Scientist: Which surface of the target, a YCII-related domain-containing protein from Actinomycetes, does this nanobody cover?

The target sequence is MKYLLLAYTSANTWTEEDVSAEEVQRICDFYAQFEKELTESGEWVGSEGLADPSHTRTVRKVGGAPVATDGPYVEAKETLVSFSIVDVASYDRAVEIAARVVDFTGETIEVRPVMQVDFGGDD

The starting nanobody is EVKLVESGGGLVQPGGSLRLSCAASGSTVIPSMMGWYRQTPGKQRDLVADISSSGIALYGDSVKGRFTISRDNTKNTVYLQMNSLKPEDTAVYYCYGKLRSGVKYWGQGTQVTVSS

Computed backbone of the complex, before any changes:
């Protein structure tokens, strides 16, 4: 079953820090091993990082019509920075995978089941 | 050693073209976002173009329609085709990569000068 892992970080710490080349290397090494292990176990579906929050636009119905405004729908101190999808045997396994990332990065991860509807594949 | 290496900058006349390249090396992990910012002296860096690992591109308003970003994930390299260059495009162009954690890292920059 597929699970969506939504990663959040504090807006105050996202954009302000100079990150050393050594810290960048450490982060890259972690994700390289993490993705390799999950790919080999067949649990990795993929991930994407998101553009800076300044690129967010919100579309909502106002006065019976769709209206686009700049910025996120809800102001929050934590910002969605990436998402991942894993395909695992249980919710507990999805949480375990998320915990590895949380332990390393200190980010907060929301884990949510993806309700399966396969429009493009064989049954 | 994780690095970003820019190339392709230089001097060009107004209306001319340049193609920038940026290669990410030192890791098998593909940055979730790669792109270009530019900076003139005394000002903050301005977004030029971003591209995701899946090929979704975003452009700054001042370059939209003139610049095209593309990405080759097999080489971990991003390209910026800059057409119809104007004097106001003169800046240091910085490649950047963004990791899934939101952490950004930067190249050393390449100078682009548009002068008549």
């Amino acid at each position: 079953m597929k699970y969506l892992l939504l990663a959040y970080t504090s807006a105050n710490t996202w954009t302000e820090e100079d990150v050393s080349a050594e810290e960048v290397q450490r982060i890259c090494d972690f994700y390289a091993q993490f993705e390799k292990e999950l790919t080999e176990s067949g649990e990795w579906v993929g991930s994407e990082g998101l553009a800076d929050p300044s690129h967010t636009r919100t579309v909502r119905k106002v006065g019976g019509a769709p209206v686009a405004t700049d910025g996120p729908y809800v102001e929050a101190k934590e910002t969605l920075v990436s998402f991942s999808i894993v395909d695992v045997a249980s919710y507990d396994r999805a949480v375990e995978i998320a915990a590895r990332v949380v332990d390393f990065t200190g980010e907060t991860i929301e884990v949510r089941p993806v309700m399966q509807v396969d429009f493009g594949g064989d049954d | 050693e994780v690095k970003l290496v820019e190339s392709g900058g230089g001097l060009v006349q107004p209306g001319g073209s340049l193609r920038l390249s940026c290669a990410a090396s030192g890791s098998t992990v593909i940055p979730s976002m790669m792109g270009w910012y530019r900076q003139t002296p005394g000002k903050q860096r301005d977004l030029v173009a971003d591209i995701s690992s899946s090929g979704i591109a975003l452009y700054g308003d001042s370059v939209k329609g003139r610049f095209t970003i593309s990405r080759d994930n097999t080489k971990n390299t991003v390209y910026l085709q800059m057409n119809s260059l104007k004097p106001e495009d003169t800046a240091v162009y910085y490649c950047y990569g963004k990791l899934r954690s939101g952490v950004k890292y930067w190249g050393q920059g390449t100078q682009v000068t548009v002068s008549s």

Colleague: It covers a helix face and the neighboring strands and loops, where hydrophobic side chains lie among acidic ones. All structures and binding outcomes here come from computation, not measurement. Each candidate is built on and compared with the template, the best design so far.

Scientist: What happens with the binder mutations G26D and L58I?

Colleague: The pair is computed to be unfavorable and is dropped. In the template, G26 in CDR1 makes a backbone hydrogen bond to target Q25, and L58 in CDR2 rests against target H55. The candidate cannot be placed reliably, so the cause is unclear.

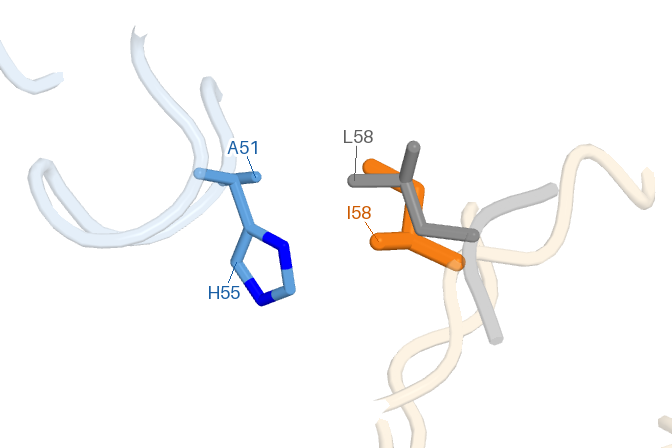
L58I near target A51 and H55, with the old side chain gray, the new one orange and target residues blue. Throughout, dashed lines are the polar contacts of just the one model drawn; a bond that most other predictions lack is treated as absent in the text.

Scientist: And S27T with L99I?

Colleague: They are computed to be neutral, so the template stays. Position 27 in CDR1 still touches target C28, and 99 in CDR3 still meets target I27 and C28. Similar side chains seem to serve equally well against this helix.

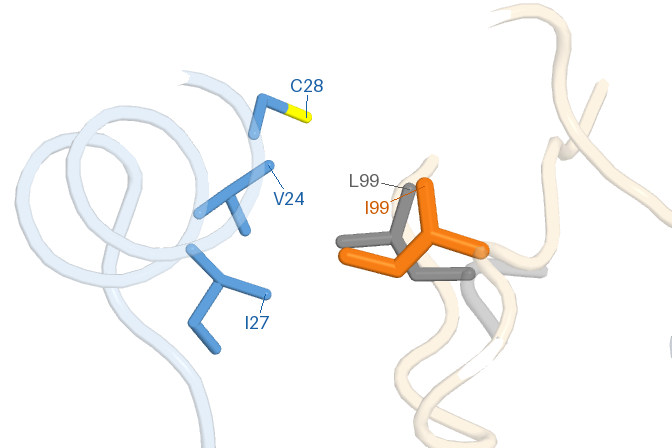
L99I beside target V24, I27 and C28.

Scientist: How about V103L and Y105R?

Colleague: That combination is computed to be unfavorable. These CDR3 residues cover a hydrophobic patch, V103 against target V19 and I27, and Y105 against V24. Charged arginine may suit it poorly, but no dependable pose emerges to support that.

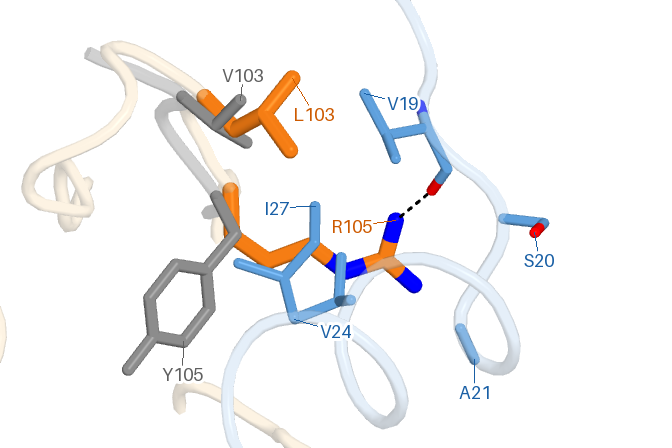
V103L and Y105R near target V19, V24 and I27.

Scientist: What do S32A and S101N do?

Colleague: They are computed to be favorable and enter the template. In CDR1, alanine has less contact with target G49 than serine does. In CDR3, S101 only grazes its surroundings, whereas the longer asparagine settles against target Y31. Binder K104 also gains a salt bridge to target E16. Better filling of space may help, though neither mutation is tested alone.

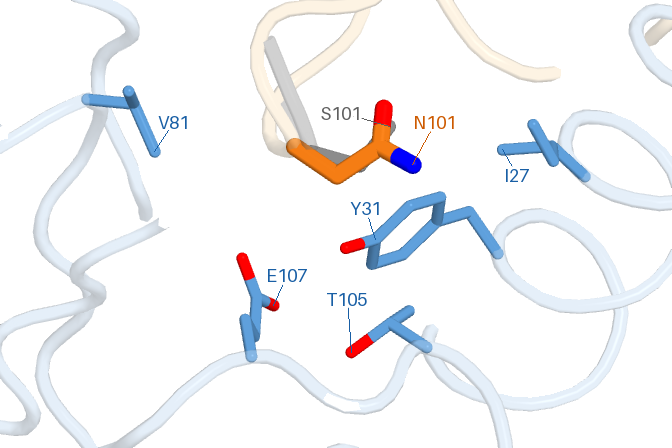
S101N among target I27, Y31, V81, T105 and E107.

Scientist: How do G26L and K98L fare?

Colleague: Together they are computed to be unfavorable. G26 only brushes target Q25 in this template, but K98 in CDR3 forms a salt bridge with target D52 and a hydrogen bond to the backbone of L50. A leucine side chain can make neither, a plausible cost, although the candidate's placement is too uncertain to show it.

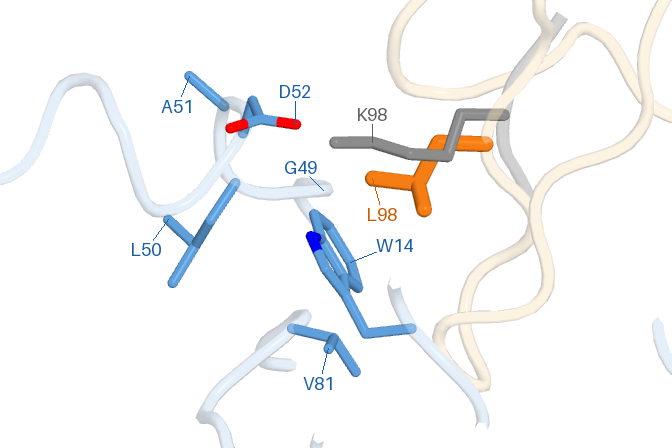
K98L near target W14, L50 and D52.

Scientist: What about S54T with L58V?

Colleague: The computed effect is neutral, and neither is kept. In CDR2, threonine turns a glancing contact with target E48 into packing and hydrogen bonding, while valine retains the contact with target H55. Binder K104 loses its bridge to target E16, which may offset the gain.

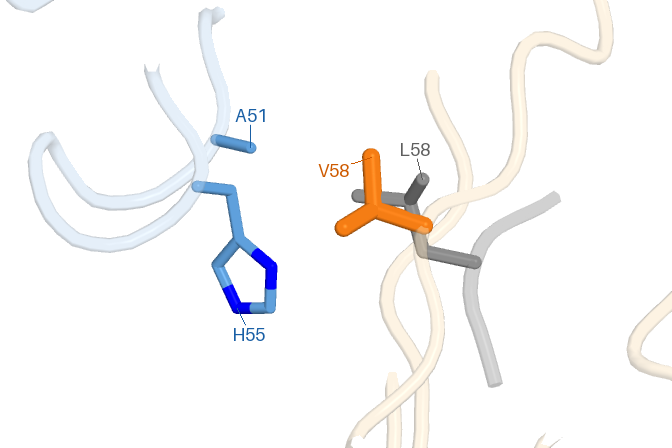
L58V beside target A51 and H55.

Scientist: And V29Y?

Colleague: This single CDR1 mutation is computed to be favorable and is carried forward. Valine lies against target C28, Y31 and A32; tyrosine keeps the first two and reaches E35, a turn farther along the helix. The larger aromatic side chain probably covers this face better. CDR3 also adjusts: N101 gains a backbone hydrogen bond to target Y31, K104 trades target E16 for W14, and V103 leaves target I27.

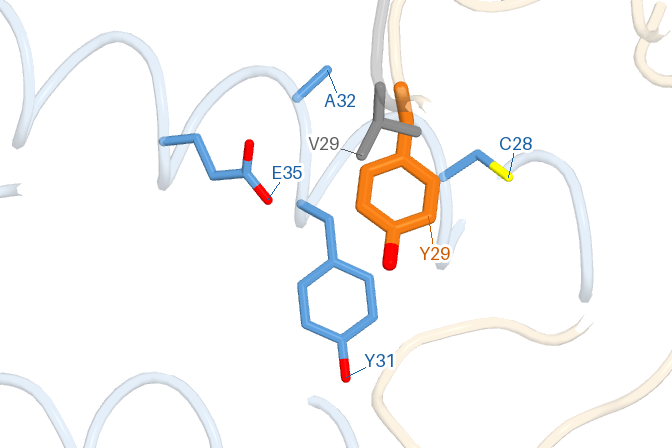
V29Y against target C28, Y31, A32 and E35.

Scientist: What comes of A32Y and R100K?

Colleague: The candidate is computed to be unfavorable. Tyrosine adds packing with target G49 and L50 and a hydrogen bond to the L50 backbone, but binder M33 loses both those neighbors. In CDR3, lysine preserves arginine's salt bridge to target E35 and its hydrogen bonds, yet gives up packing with E35, W44, S47 and S82. Charge alone may not replace arginine's broad, flat end, or tyrosine may crowd M33.

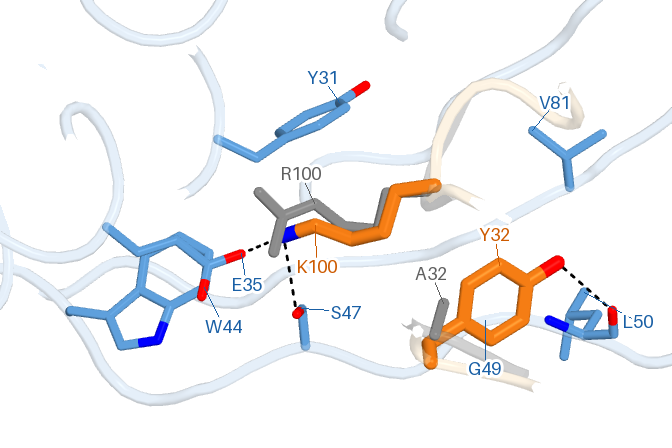
R100K and A32Y near target Y31, E35, W44, S47, G49 and L50.

Scientist: What is the effect of M33R with S53T?

Colleague: It is computed to be favorable, so both join the template. In CDR1, methionine touches target G49 and L50; arginine keeps those, adds A51 and hydrogen-bonds to the G49 backbone. Position 53 in CDR2 only skims target S47 and E48 either way. Binder L47 and K104 lose contact with target H55 and W14, respectively. Arginine's long chain and polar tip seem suited to this stretch, but its share is not isolated.

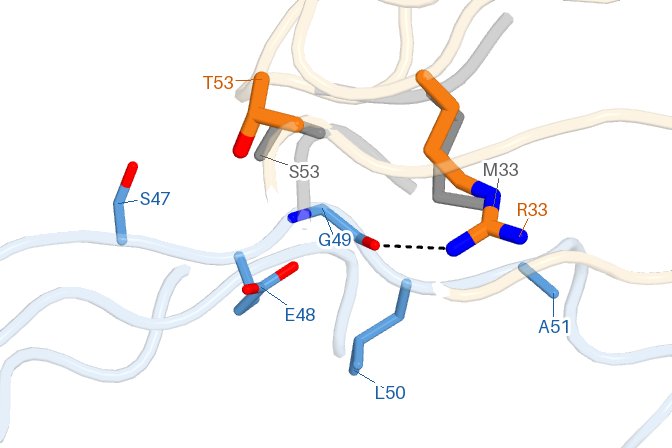
M33R and S53T along target S47, E48, G49, L50 and A51.

Scientist: How about S54E and R100Q?

Colleague: These are computed to be unfavorable. S54 hydrogen-bonds to target E48, whereas glutamate puts a negative charge beside that acid. Glutamine at 100 still makes hydrogen bonds, but loses the salt bridge to target E35 and the contact with W44. Either mutation could worsen the match to this acidic surface.

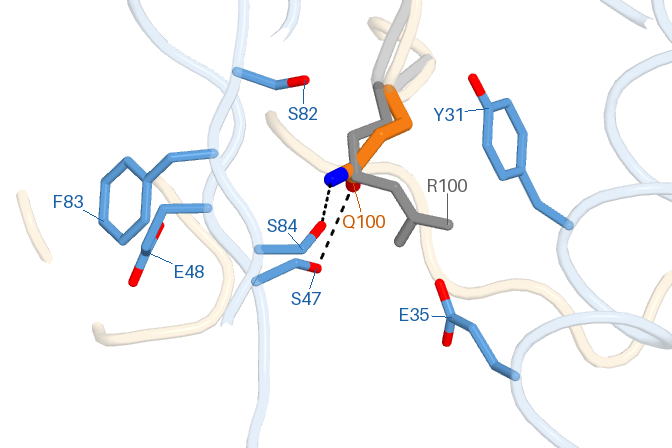
R100Q among target Y31, E35, S47, S82 and S84.

Scientist: And Y29F with G102K?

Colleague: That pair is computed to be strongly unfavorable. Phenylalanine meets target C28, Y31 and A32, as tyrosine does in the current template. G102 in CDR3 has only faint contact with target T13, W14 and V81, while lysine reaches T9 and hydrogen-bonds to T13 and E107. Meanwhile, binder R33 loses its bond to target G49, and binder R100 and N101 lose some packing. Bulk at 102 may disturb the interface, though the missing tyrosine hydroxyl could also matter.

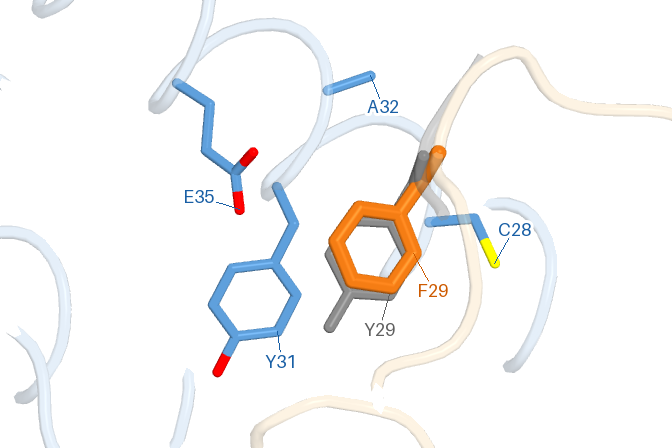
Y29F beside target C28, Y31, A32 and E35.

Scientist: What do R33W and G102R do?

Colleague: They too are computed to be unfavorable, by a wide margin. Tryptophan keeps the hydrogen bond to target G49 and the packing with L50 and A51. Arginine at 102 presses against target T9, T13, W14 and V81, but binder R100 loses packing with target E35 and W44 and its backbone bond to S82. Again, new contacts at 102 may come at the expense of established ones, though tryptophan could share the blame.

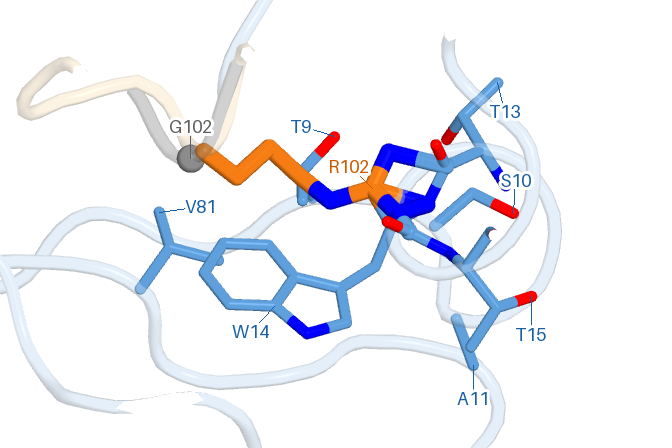
G102R near target T9, T13, W14 and V81.

Scientist: What about S54Y and K98H?

Colleague: The result is computed to be unfavorable. Tyrosine lies against target E48 without serine's hydrogen bond. Histidine touches target W14 but lacks lysine's links to D52 and L50, and binder R33 loses its bond to target G49. Shorter and mostly uncharged, histidine probably serves this acidic loop less well.

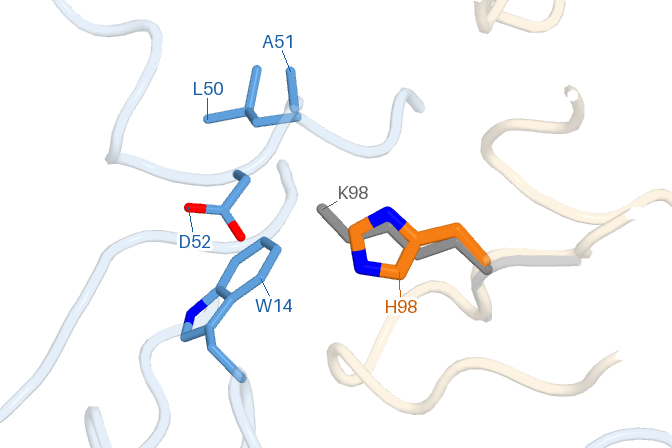
K98H near target W14, L50, A51 and D52.

Scientist: How do Y29L and Y105A fare?

Colleague: This candidate is computed to be highly unfavorable. In the template, Y29 covers target C28, Y31 and A32, and Y105 covers target V24. Removing both rings may loosen the predicted hold on the helix, but there is no trustworthy pose from which to read new contacts.

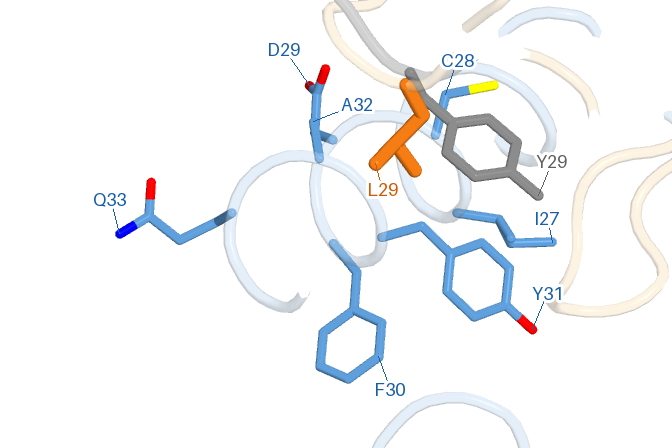
Y29L, laid onto the template's pose, near target C28, Y31 and A32.

Scientist: And Y29V with R100F?

Colleague: The pair is computed to be markedly unfavorable. Valine keeps the same target neighbors but reverses an earlier favorable mutation. Phenylalanine rests against target Y31, S47, E48, G49 and S82, yet loses W44, the salt bridge to E35 and the hydrogen bond to S47. Packing alone seems a poor substitute for arginine, although both mutations may contribute.

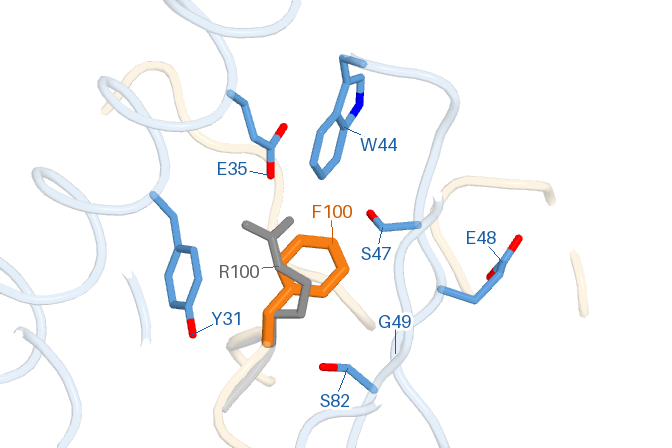
R100F among target Y31, E35, W44, S47, E48, G49 and S82.

Scientist: What happens with S27Y?

Colleague: On its own it is computed to be strongly unfavorable. Serine lightly touches target C28, D29 and A32, and tyrosine only grazes Q25 and C28. Neighboring binder G26 loses its backbone hydrogen bond to target Q25. The ring may shift CDR1, but these contacts hardly explain so large an effect.

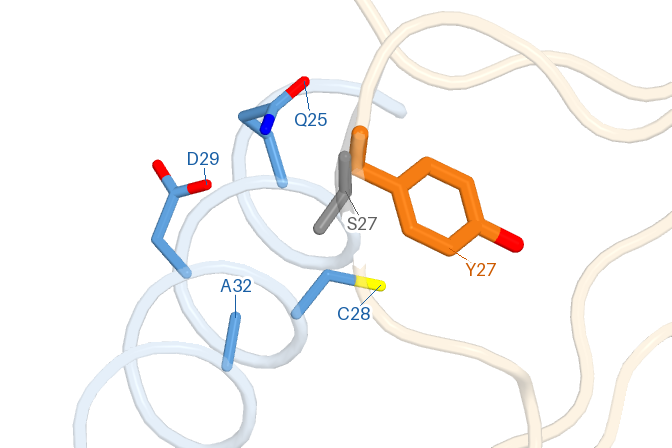
S27Y near target Q25, C28, D29 and A32.

Scientist: Which design is best overall?

Colleague: The one carrying V29Y, S32A, M33R, S53T and S101N. It is computed to be far more favorable than the start, with moderate confidence in its predicted interface.

Its sequence is EVKLVESGGGLVQPGGSLRLSCAASGSTYIPARMGWYRQTPGKQRDLVADISTSGIALYGDSVKGRFTISRDNTKNTVYLQMNSLKPEDTAVYYCYGKLRNGVKYWGQGTQVTVSS

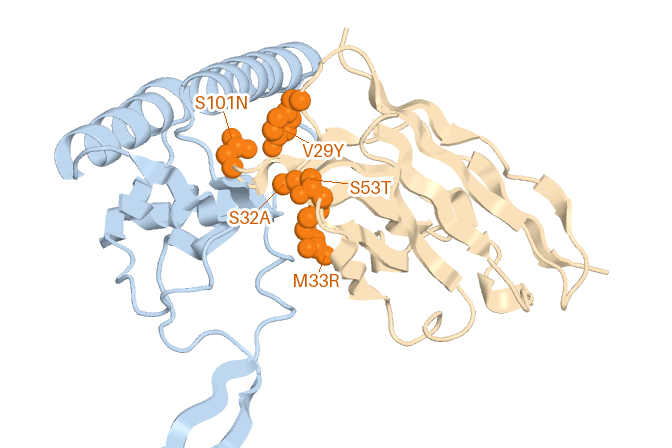
The whole final complex, with the target pale blue, the binder pale orange and side chains that differ from the start as orange spheres.

Scientist: So what does this target want from a binder?

Colleague: The predictions favor hydrophobic cover for the helix, from binder V2, L99, Y105 and a tyrosine at 29. They favor positive charges facing the acids: R100 against target E35, and K98 and K104 against target D52. Hydrogen-bonding side chains complete the modelled interface, with R33 at the backbone of target G49 and S52 and S54 at target E48, while N101 rests on target Y31.

They disfavor tyrosine at binder position 27. On the less direct evidence of paired mutations, they also favor keeping K98, R100 and the glycines at 26 and 102, and avoiding an acid beside target E48. Extra contacts do not appear to help when they displace existing ones.